Design review of a minibinder for the DUF6484 domain-containing protein of Granulosicoccus

The target is a DUF6484 domain-containing protein from Granulosicoccus, and the binder is a 69-residue minibinder. The site poses a mixed chemical problem. Its nonpolar footholds are small: Ala39, Ala57, Pro59 and Ile73 offer little to bury. Around them lie exposed backbone on strands and loops, the acidic residues Asp71, Glu109, Asp110 and Asp111, and the basic residues Arg58 and Lys75. A binder has to combine snug nonpolar packing with well-placed polar groups and sensible charge.

Target sequence: MQKIAEIDLPVHSDKININESRNSALPAPVHGVLIGVLATLNQMGQPSVTYAGNHTARPVLAKSTTLIPTDAIGKKVALLFENGDITLPIVIGILQEPCTTAPVLSTIEDDTIHPAQSELIVDGRPIDLQAREQIILRCGKSSITMTSAGKIIIRGTYVSSKSSGANRIRGGSVQIN

Starting binder sequence: SEVLRAYDDNGRLYAALIAFRLSPDTYSMSRSAREPNDGKPLQVGPFREVTRAELEAAREEFLDFARSQ

Backbone model:
């Protein structure tokens, strides 16, 4: 049974009446703001963007309510869609980064967008997580921190380590209590 | 999407890598670069279809290039 998209509101994906579905090949209207990426600017300064729900091999030419500088290429943009049509994006703004209290000179920005999932899915390849200064896995009072200096810090109100095979602890020194 | 950007000493964008996924193993990718601090606007290169392996290699090359500046 195929799902029928709602035209006005995302209340139920199954609640489209027959007169709203007479053009069954048409995509559902897009309402609200979508976040996309500014992929390129042409020589006339017209932007092209990418966004979820667009599956073309090329960024989509968009209208814009604002001037778009070339330094904004790769930044996130707020999008609306002309008459709700997913193929007619309008850039309404460029998402700004928060101001810091200290000067920060950054020469490289990595703004990779994750899949919209709350968990890591292993597909038979190793997952390689890298950061320049530190990686923190945190859940409330529990954390695992890895630093560029080579420290690994495990904190929690309760820590358990079990294995059916060897459980080895080796270092230049080992302190317990 | 995967996005890398590099800025020169004047805060101008001099290099970018932009990719978005077409299928589990293919991406549309553009890599753009100019001489840092030359004052010219960055011109974005064409988007072409690449494999996941090609994208990972391009990311490594971008990082190596940006670090060498």
């Amino acid at each position: 049974m195929q799902k029928i998209a709602e035209i006005d509101l995302p209340v139920h994906s199954d609640k489209i009446n027959i007169n709203e579905s007479r053009n069954s090949a048409l995509p559902a209207p897009v309402h609200g703001v979508l976040i996309g990426v500014l992929a390129t600017l042409n020589q006339m300064g017209q932007p092209s963007v990418t966004y979820a729900g667009n599956h073309t091999a090329r960024p989509v030419l968009a209208k814009s309510t604002t001037l778009i500088p070339t330094d904004a290429i790769g930044k996130k943009v707020a999008l609306l869609f002309e008459n709700g049509d997913i193929t007619l994006p309008i850039v309404i703004g460029i998402l700004q980064e928060p101001c810091t209290t200290a000067p920060v000179l950054s020469t490289i920005e990595d703004d990779t967008i994750h899949p919209a999932q709350s968990e890591l899915i292993v597909d038979g390849r190793p997952i390689d997580l890298q950061a320049r200064e530190q990686i923190i896995l945190r859940c409330g009072k529990s954390s695992i921190t890895m630093t560029s200096a080579g420290k690994i810090i495990i904190r929690g109100t309760y820590v358990s380590s079990k294995s059916s095979g060897a459980n080895r602890i080796r270092g230049g020194s080992v302190q317990i209590n | 999407s995967e996005v890398l950007r590099a800025y020169d000493d004047n805060g101008r964008l001099y290099a970018a890598l932009i990719a978005f996924r077409l299928s589990p193993d293919t991406y549309s990718m553009s890599r753009s670069a100019r001489e840092p601090n030359d004052g010219k606007p960055l011109q974005v290169g064409p988007f072409r279809e690449v494999t996941r392996a090609e994208l990972e290699a391009a990311r490594e090359e971008f990082l190596d290039f940006a670090r060498s500046q």

Structures and outcomes alike are computed: every effect on binding described here is a model's reasonable guess, not a measurement, and whether any of these designs really binds is unknown.

The first variant carries A16G, on strand 2 of the binder. Ala16 makes no steady contact with the target in the parent, the starting design. The mutation is predicted to impair binding severely, and the parent stays. The model no longer places the binder dependably. Contacts do not explain this; glycine's greater flexibility may unsettle the strand.

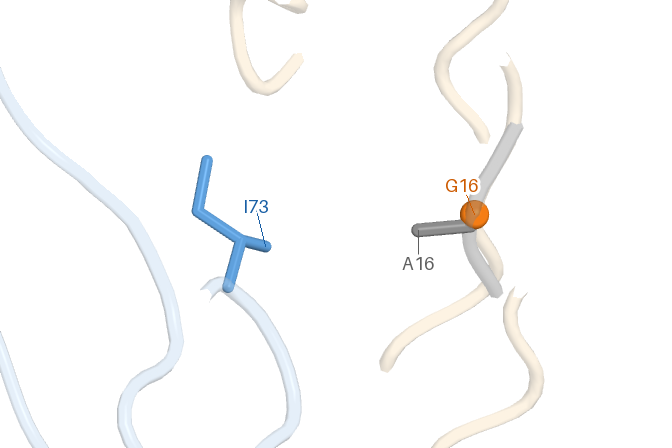
A16G with target residue Ile73, the variant laid onto the earlier design's pose; old side chain gray, new one orange, target blue. Throughout, dashed lines are the polar contacts of just the one model drawn; the discussion ignores those that don't recur across predictions.

The next variant combines L13R and F20Y. In the parent, Leu13, in a loop, packs on target Asp71 and Ile73 and hydrogen bonds to Asp71 through its own backbone. Phe20, on strand 2, packs on Thr50, Ala57, Arg58 and Pro59. Together the mutations are expected to reduce affinity greatly, so the parent is kept. No reliable pose emerges. Arginine puts a charge where leucine packed on Ile73, a plausible cause, but the pair cannot be separated.

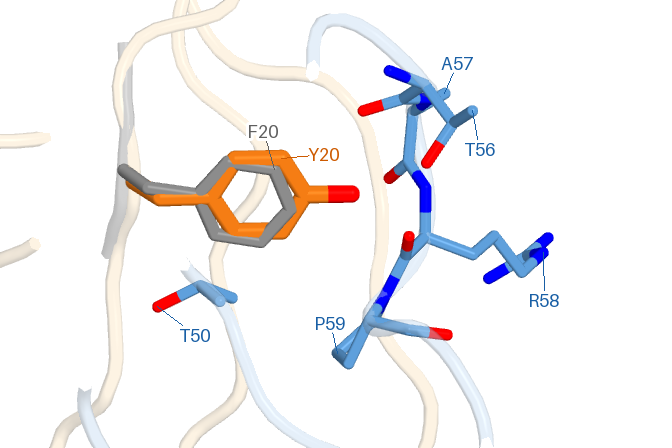
F20Y near target residues Thr50, Thr56, Ala57, Arg58 and Pro59, the variant laid onto the earlier design's pose.

R12H changes the binder loop beside Leu13. Arg12 only grazes target Asp71 in the parent. The variant is predicted to bind about as well as the parent, which remains the reference. The pose shifts, and His12 now hydrogen bonds to Asp71 and packs on it. Histidine's polar ring seems to suit this acidic neighbor, though the closer contact brings no predicted gain here.

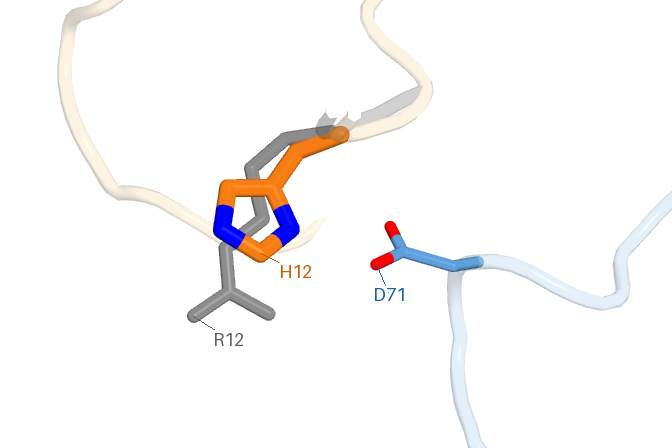
R12H beside target residue Asp71, the old binder laid onto the new pose.

R5H falls on strand 1. Arg5 is the parent's busiest residue: its side chain hydrogen bonds to the backbone of target Gly74, packs on Gly74, Lys75 and Glu109, and forms salt bridges with Glu97, Glu109 and Asp111. Its backbone also pairs with that of Glu109. The modelled interface deteriorates sharply and the parent stands. The binder loses its settled position, perhaps because histidine is shorter and less reliably positive than arginine.

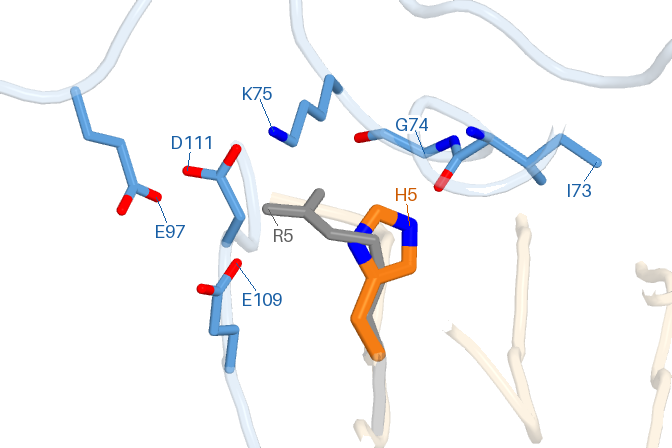
R5H among target residues Ile73, Gly74, Lys75, Glu97, Glu109 and Asp111, the variant laid onto the earlier design's pose.

S28A is a small change on strand 3. The side chain of Ser28 hydrogen bonds to the backbone of target Ala57. The mutation is expected to hurt binding badly, and the parent is unchanged. The variant has no trustworthy pose. Alanine cannot replace the hydroxyl's hydrogen bond, which is the likely reason.

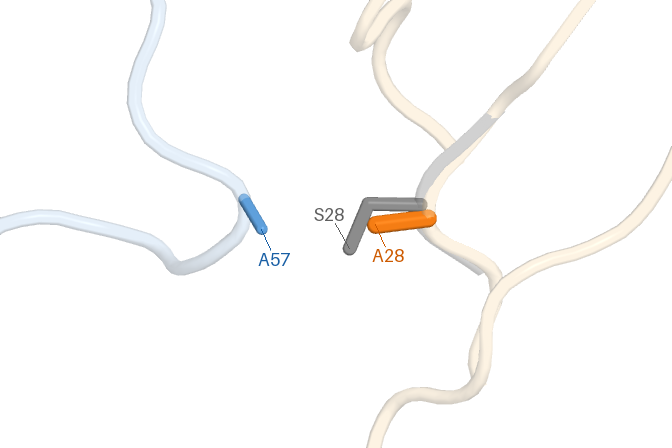
S28A facing target residue Ala57, the variant laid onto the earlier design's pose.

Another variant pairs R5W with L13V. Arg5 supplies the salt bridges and backbone contacts already described, while Leu13 sits on Asp71 and Ile73. The combination is predicted to impair binding severely; the parent carries on. Its placement cannot be trusted. Tryptophan lacks arginine's charge, and valine is smaller than leucine, but either change could be responsible.

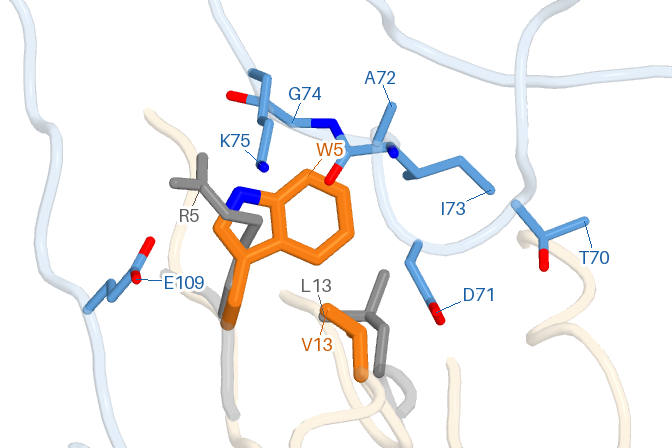
R5W and L13V near target residues Thr70 to Lys75 and Glu109, the variant laid onto the earlier design's pose.

L4F and R59F come together next. Leu4, on strand 1, packs on target Asp110, and Arg59, on helix 1, forms a salt bridge with the same residue. The pair is expected to reduce affinity, by a plain rather than a drastic margin, and the parent stays in place. The modelled pose is uncertain. Phenylalanine cannot form the salt bridge at position 59, which may contribute, though the share of each mutation is unknown.

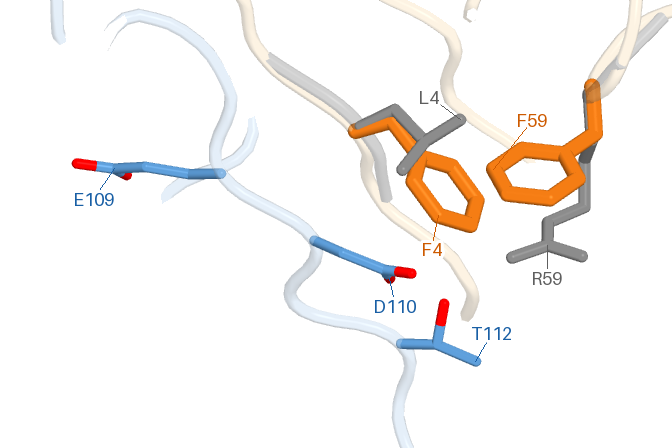
L4F and R59F near target residues Glu109, Asp110 and Thr112, the variant laid onto the earlier design's pose.

R5S and L13A shorten both side chains at positions 5 and 13, which in the parent provide, respectively, the charged contacts and the packing on Ile73. Binding is predicted to suffer greatly, and the parent is retained. The model finds no firm placement. Serine has no charge and alanine little nonpolar surface, so either loss could matter.

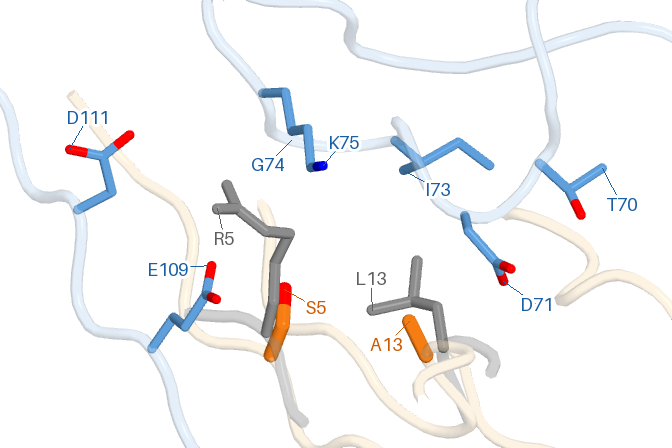
R5S and L13A near target residues Thr70, Asp71, Ile73, Gly74, Lys75, Glu109 and Asp111, the variant laid onto the earlier design's pose.

S1A and V44A alter two loops. Ser1 pairs backbone to backbone with target Ile113, and Val44 packs on Thr40 and Ile73. The modelled interface deteriorates plainly, and the parent holds. The pose is no longer dependable. Alanine offers less nonpolar surface than valine at position 44, a possible cause, but S1A is not ruled out.

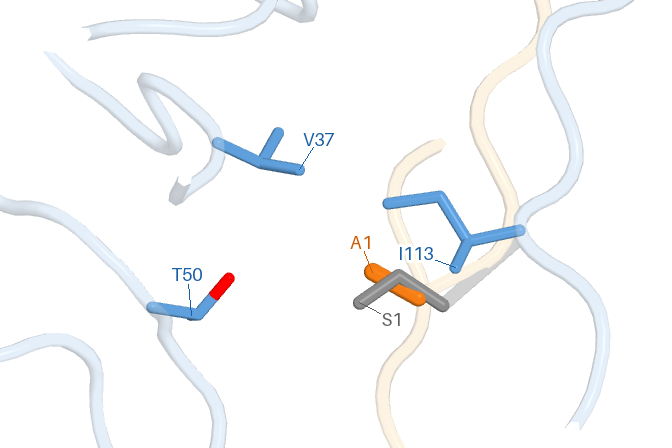
S1A with target residues Val37, Thr50 and Ile113, the variant laid onto the earlier design's pose.

E2F and L13F add two aromatic rings. Glu2, on strand 1, packs on target Thr112; Leu13 again holds Asp71 and Ile73. Together they are expected to hurt binding badly, leaving the parent in place. The binder is not placed with any confidence. Phenylalanine may be too bulky for leucine's position, although E2F clouds that reading.

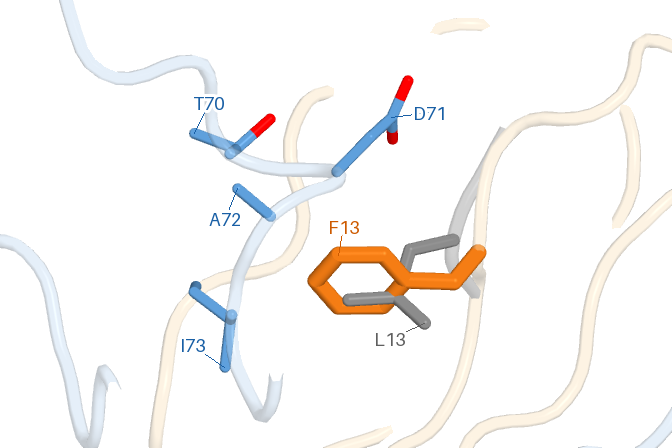
L13F near target residues Thr70, Asp71, Ala72 and Ile73, the variant laid onto the earlier design's pose.

R12D and P41S also affect two loops. Arg12 grazes Asp71, and Pro41 packs on target Thr70. The pair is predicted to impair binding severely, so the parent persists. No credible pose is found. Aspartate would set a negative charge near the target's own Asp71, a likely source of repulsion, but P41S may share the blame.

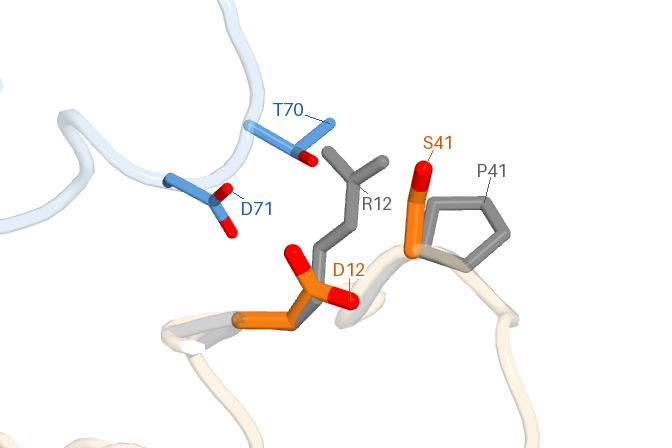
R12D and P41S near target residues Thr70 and Asp71, the variant laid onto the earlier design's pose.

F47Y changes a loop residue. Phe47 packs on target Ala39 and Pro59, and its backbone hydrogen bonds to Arg58. The mutation is predicted to improve binding clearly, and this variant becomes the new parent. In a shifted pose, Tyr47 keeps its packing on Ala39 and Pro59 while its side chain hydrogen bonds to the backbone of Ala39. Arg5 also gains a hydrogen bond to the backbone of Ile73. Tyrosine probably helps by adding a polar group to a ring that already fits.

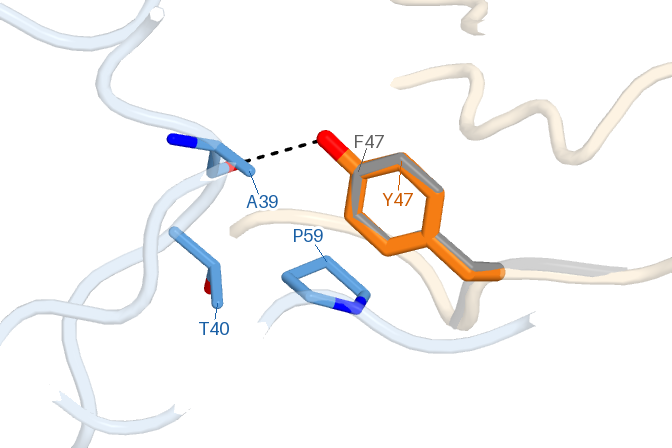
F47Y near target residues Ala39, Thr40 and Pro59, the old binder laid onto the new pose.

L13H is made alone in this new parent, where Leu13 still packs on Asp71 and Ile73 and keeps its backbone hydrogen bond to Asp71. Affinity is expected to fall greatly, and the parent with Tyr47 stays. The variant's pose is unreliable. Histidine is more polar than leucine, a probable poor match for the contact with Ile73.

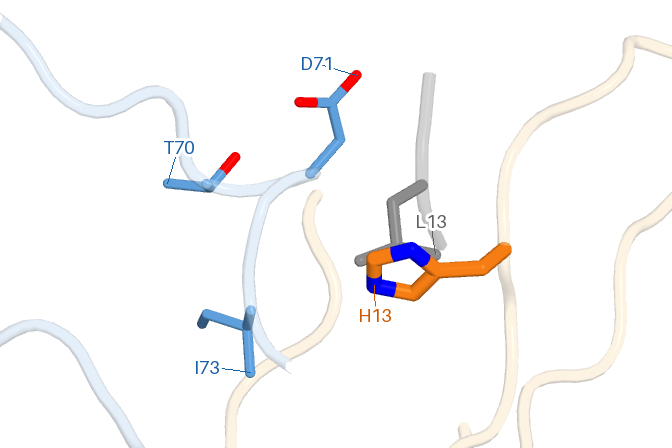
L13H near target residues Thr70, Asp71 and Ile73.

R12H returns, now joined by F20W. In this parent Arg12 forms a salt bridge with Asp71, and Phe20 packs on Thr50, Ala57, Arg58 and Pro59. The modelled interface improves greatly, and the double variant becomes the parent. His12 hydrogen bonds to Asp71 and packs on it. Trp20 keeps all of phenylalanine's packing and adds a side-chain hydrogen bond to the backbone of Thr56; nearby, Leu22 now packs on Thr56 and Ser28 on Ala57. Tryptophan's larger, partly polar ring is a likely contributor, especially as R12H alone was neutral in the starting design, but the gain is not isolated to either mutation.

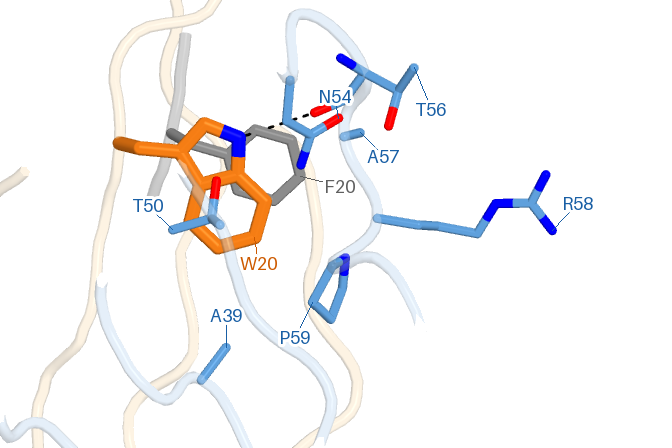
F20W near target residues Ala39, Thr50, Asn54, Thr56, Ala57, Arg58 and Pro59.

Y7T and R21Q sit on strands 1 and 2. Tyr7 now only brushes Asp71 and Lys75, and Arg21 makes no steady target contact. The pair is expected to enhance affinity clearly and is carried forward as the parent. The pose shifts, yet neither Thr7 nor Gln21 gains a steady contact with the target. The contacts do not explain the improvement, nor show which mutation matters.

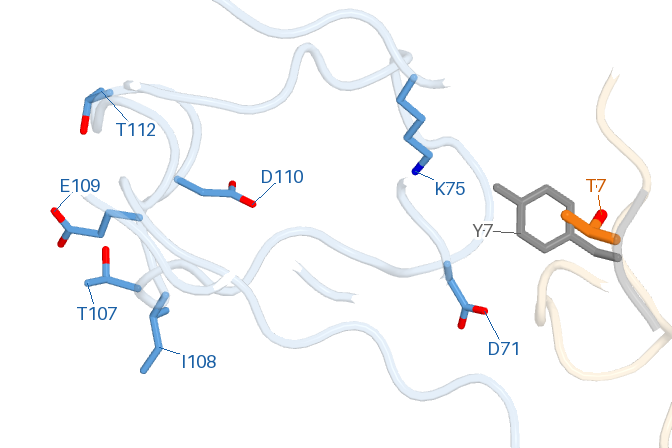
Y7T near target residues Asp71, Lys75, Thr107, Ile108, Glu109, Asp110 and Thr112.

V3S and L13R are combined next. Val3, on strand 1, packs on target Val37 and Gly74, and Leu13 keeps its place on Asp71 and Ile73. Binding is predicted to be much weaker, and the parent is kept. The model cannot settle the binder. Both mutations swap nonpolar side chains for polar or charged ones at packed positions, which probably hurts, in unknown proportion.

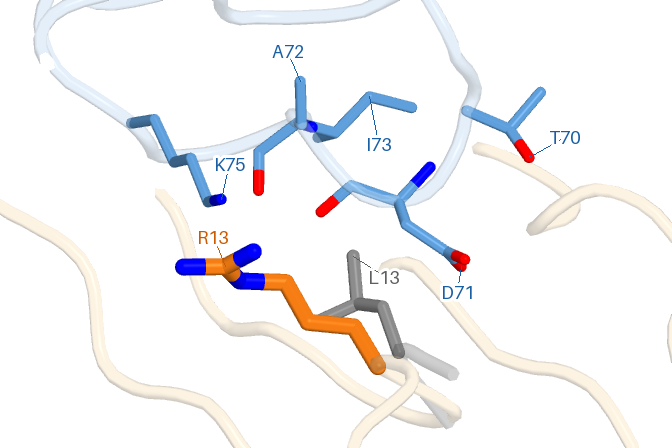
L13R near target residues Thr70, Asp71, Ala72, Ile73 and Lys75, the variant laid onto the earlier design's pose.

Y47L revisits the loop position where Tyr47 packs on Ala39 and Pro59 and hydrogen bonds to the backbone of Ala39. The mutation is expected to hurt severely, so the parent remains. Its pose is not dependable. Leucine is nonpolar but has neither the aromatic ring nor the hydroxyl, and losing one or both is the likely problem.

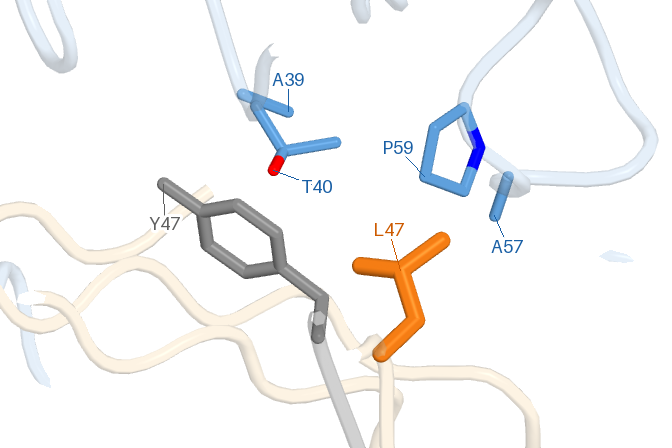
Y47L near target residues Ala39, Thr40, Ala57 and Pro59.

The overall best is therefore the parent carrying Y7T, R12H, F20W, R21Q and F47Y, predicted to bind far better than the starting design.

Final binder sequence: SEVLRATDDNGHLYAALIAWQLSPDTYSMSRSAREPNDGKPLQVGPYREVTRAELEAAREEFLDFARSQ

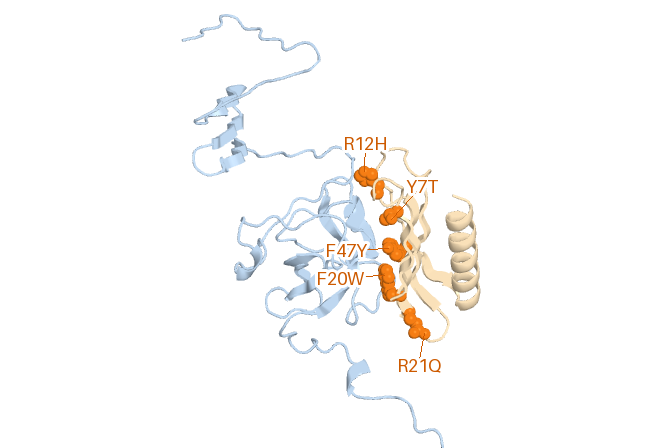
The whole final complex, target pale blue and binder pale orange, with the side chains that differ from the start as orange spheres.

What this target wants, as far as the predictions favor anything, is a binder that pairs nonpolar packing with hydrogen bonds to exposed backbone. Positions 20 and 47 show this best. Trp20 rests on Thr50, Arg58 and Pro59 and reaches the backbone of Thr56; Tyr47 rests on Ala39 and Pro59 and reaches the backbone of Ala39. Position 47 favors an aromatic ring with a polar group, since phenylalanine is predicted to be weaker and leucine much weaker. The case for tryptophan at 20 is good but rests on a paired change.

Position 13 favors leucine against Ile73. Histidine alone is predicted to fail, and arginine, valine, alanine and phenylalanine all fail in company with other mutations. At position 12, histidine suits Asp71 and, in the final model, also touches Arg125; aspartate is best avoided, with the caution that it came with P41S. Position 5 favors arginine, whose side chain finally bonds to the backbone of Asp71 and Ile73 rather than relying on the acidic residues it first met, even though it sits close to the like-charged Lys75. Ser28 should keep its hydroxyl for the backbone of Ala57.

Val3, Pro41 and Val44 are sensible to keep as nonpolar packing residues, though their replacements were only seen in pairs. Ala16 is also best left alone, despite touching nothing steadily. The gain from Thr7 and Gln21 is a reminder that residues with little or no contact can still shift the prediction, for reasons the contacts do not reveal.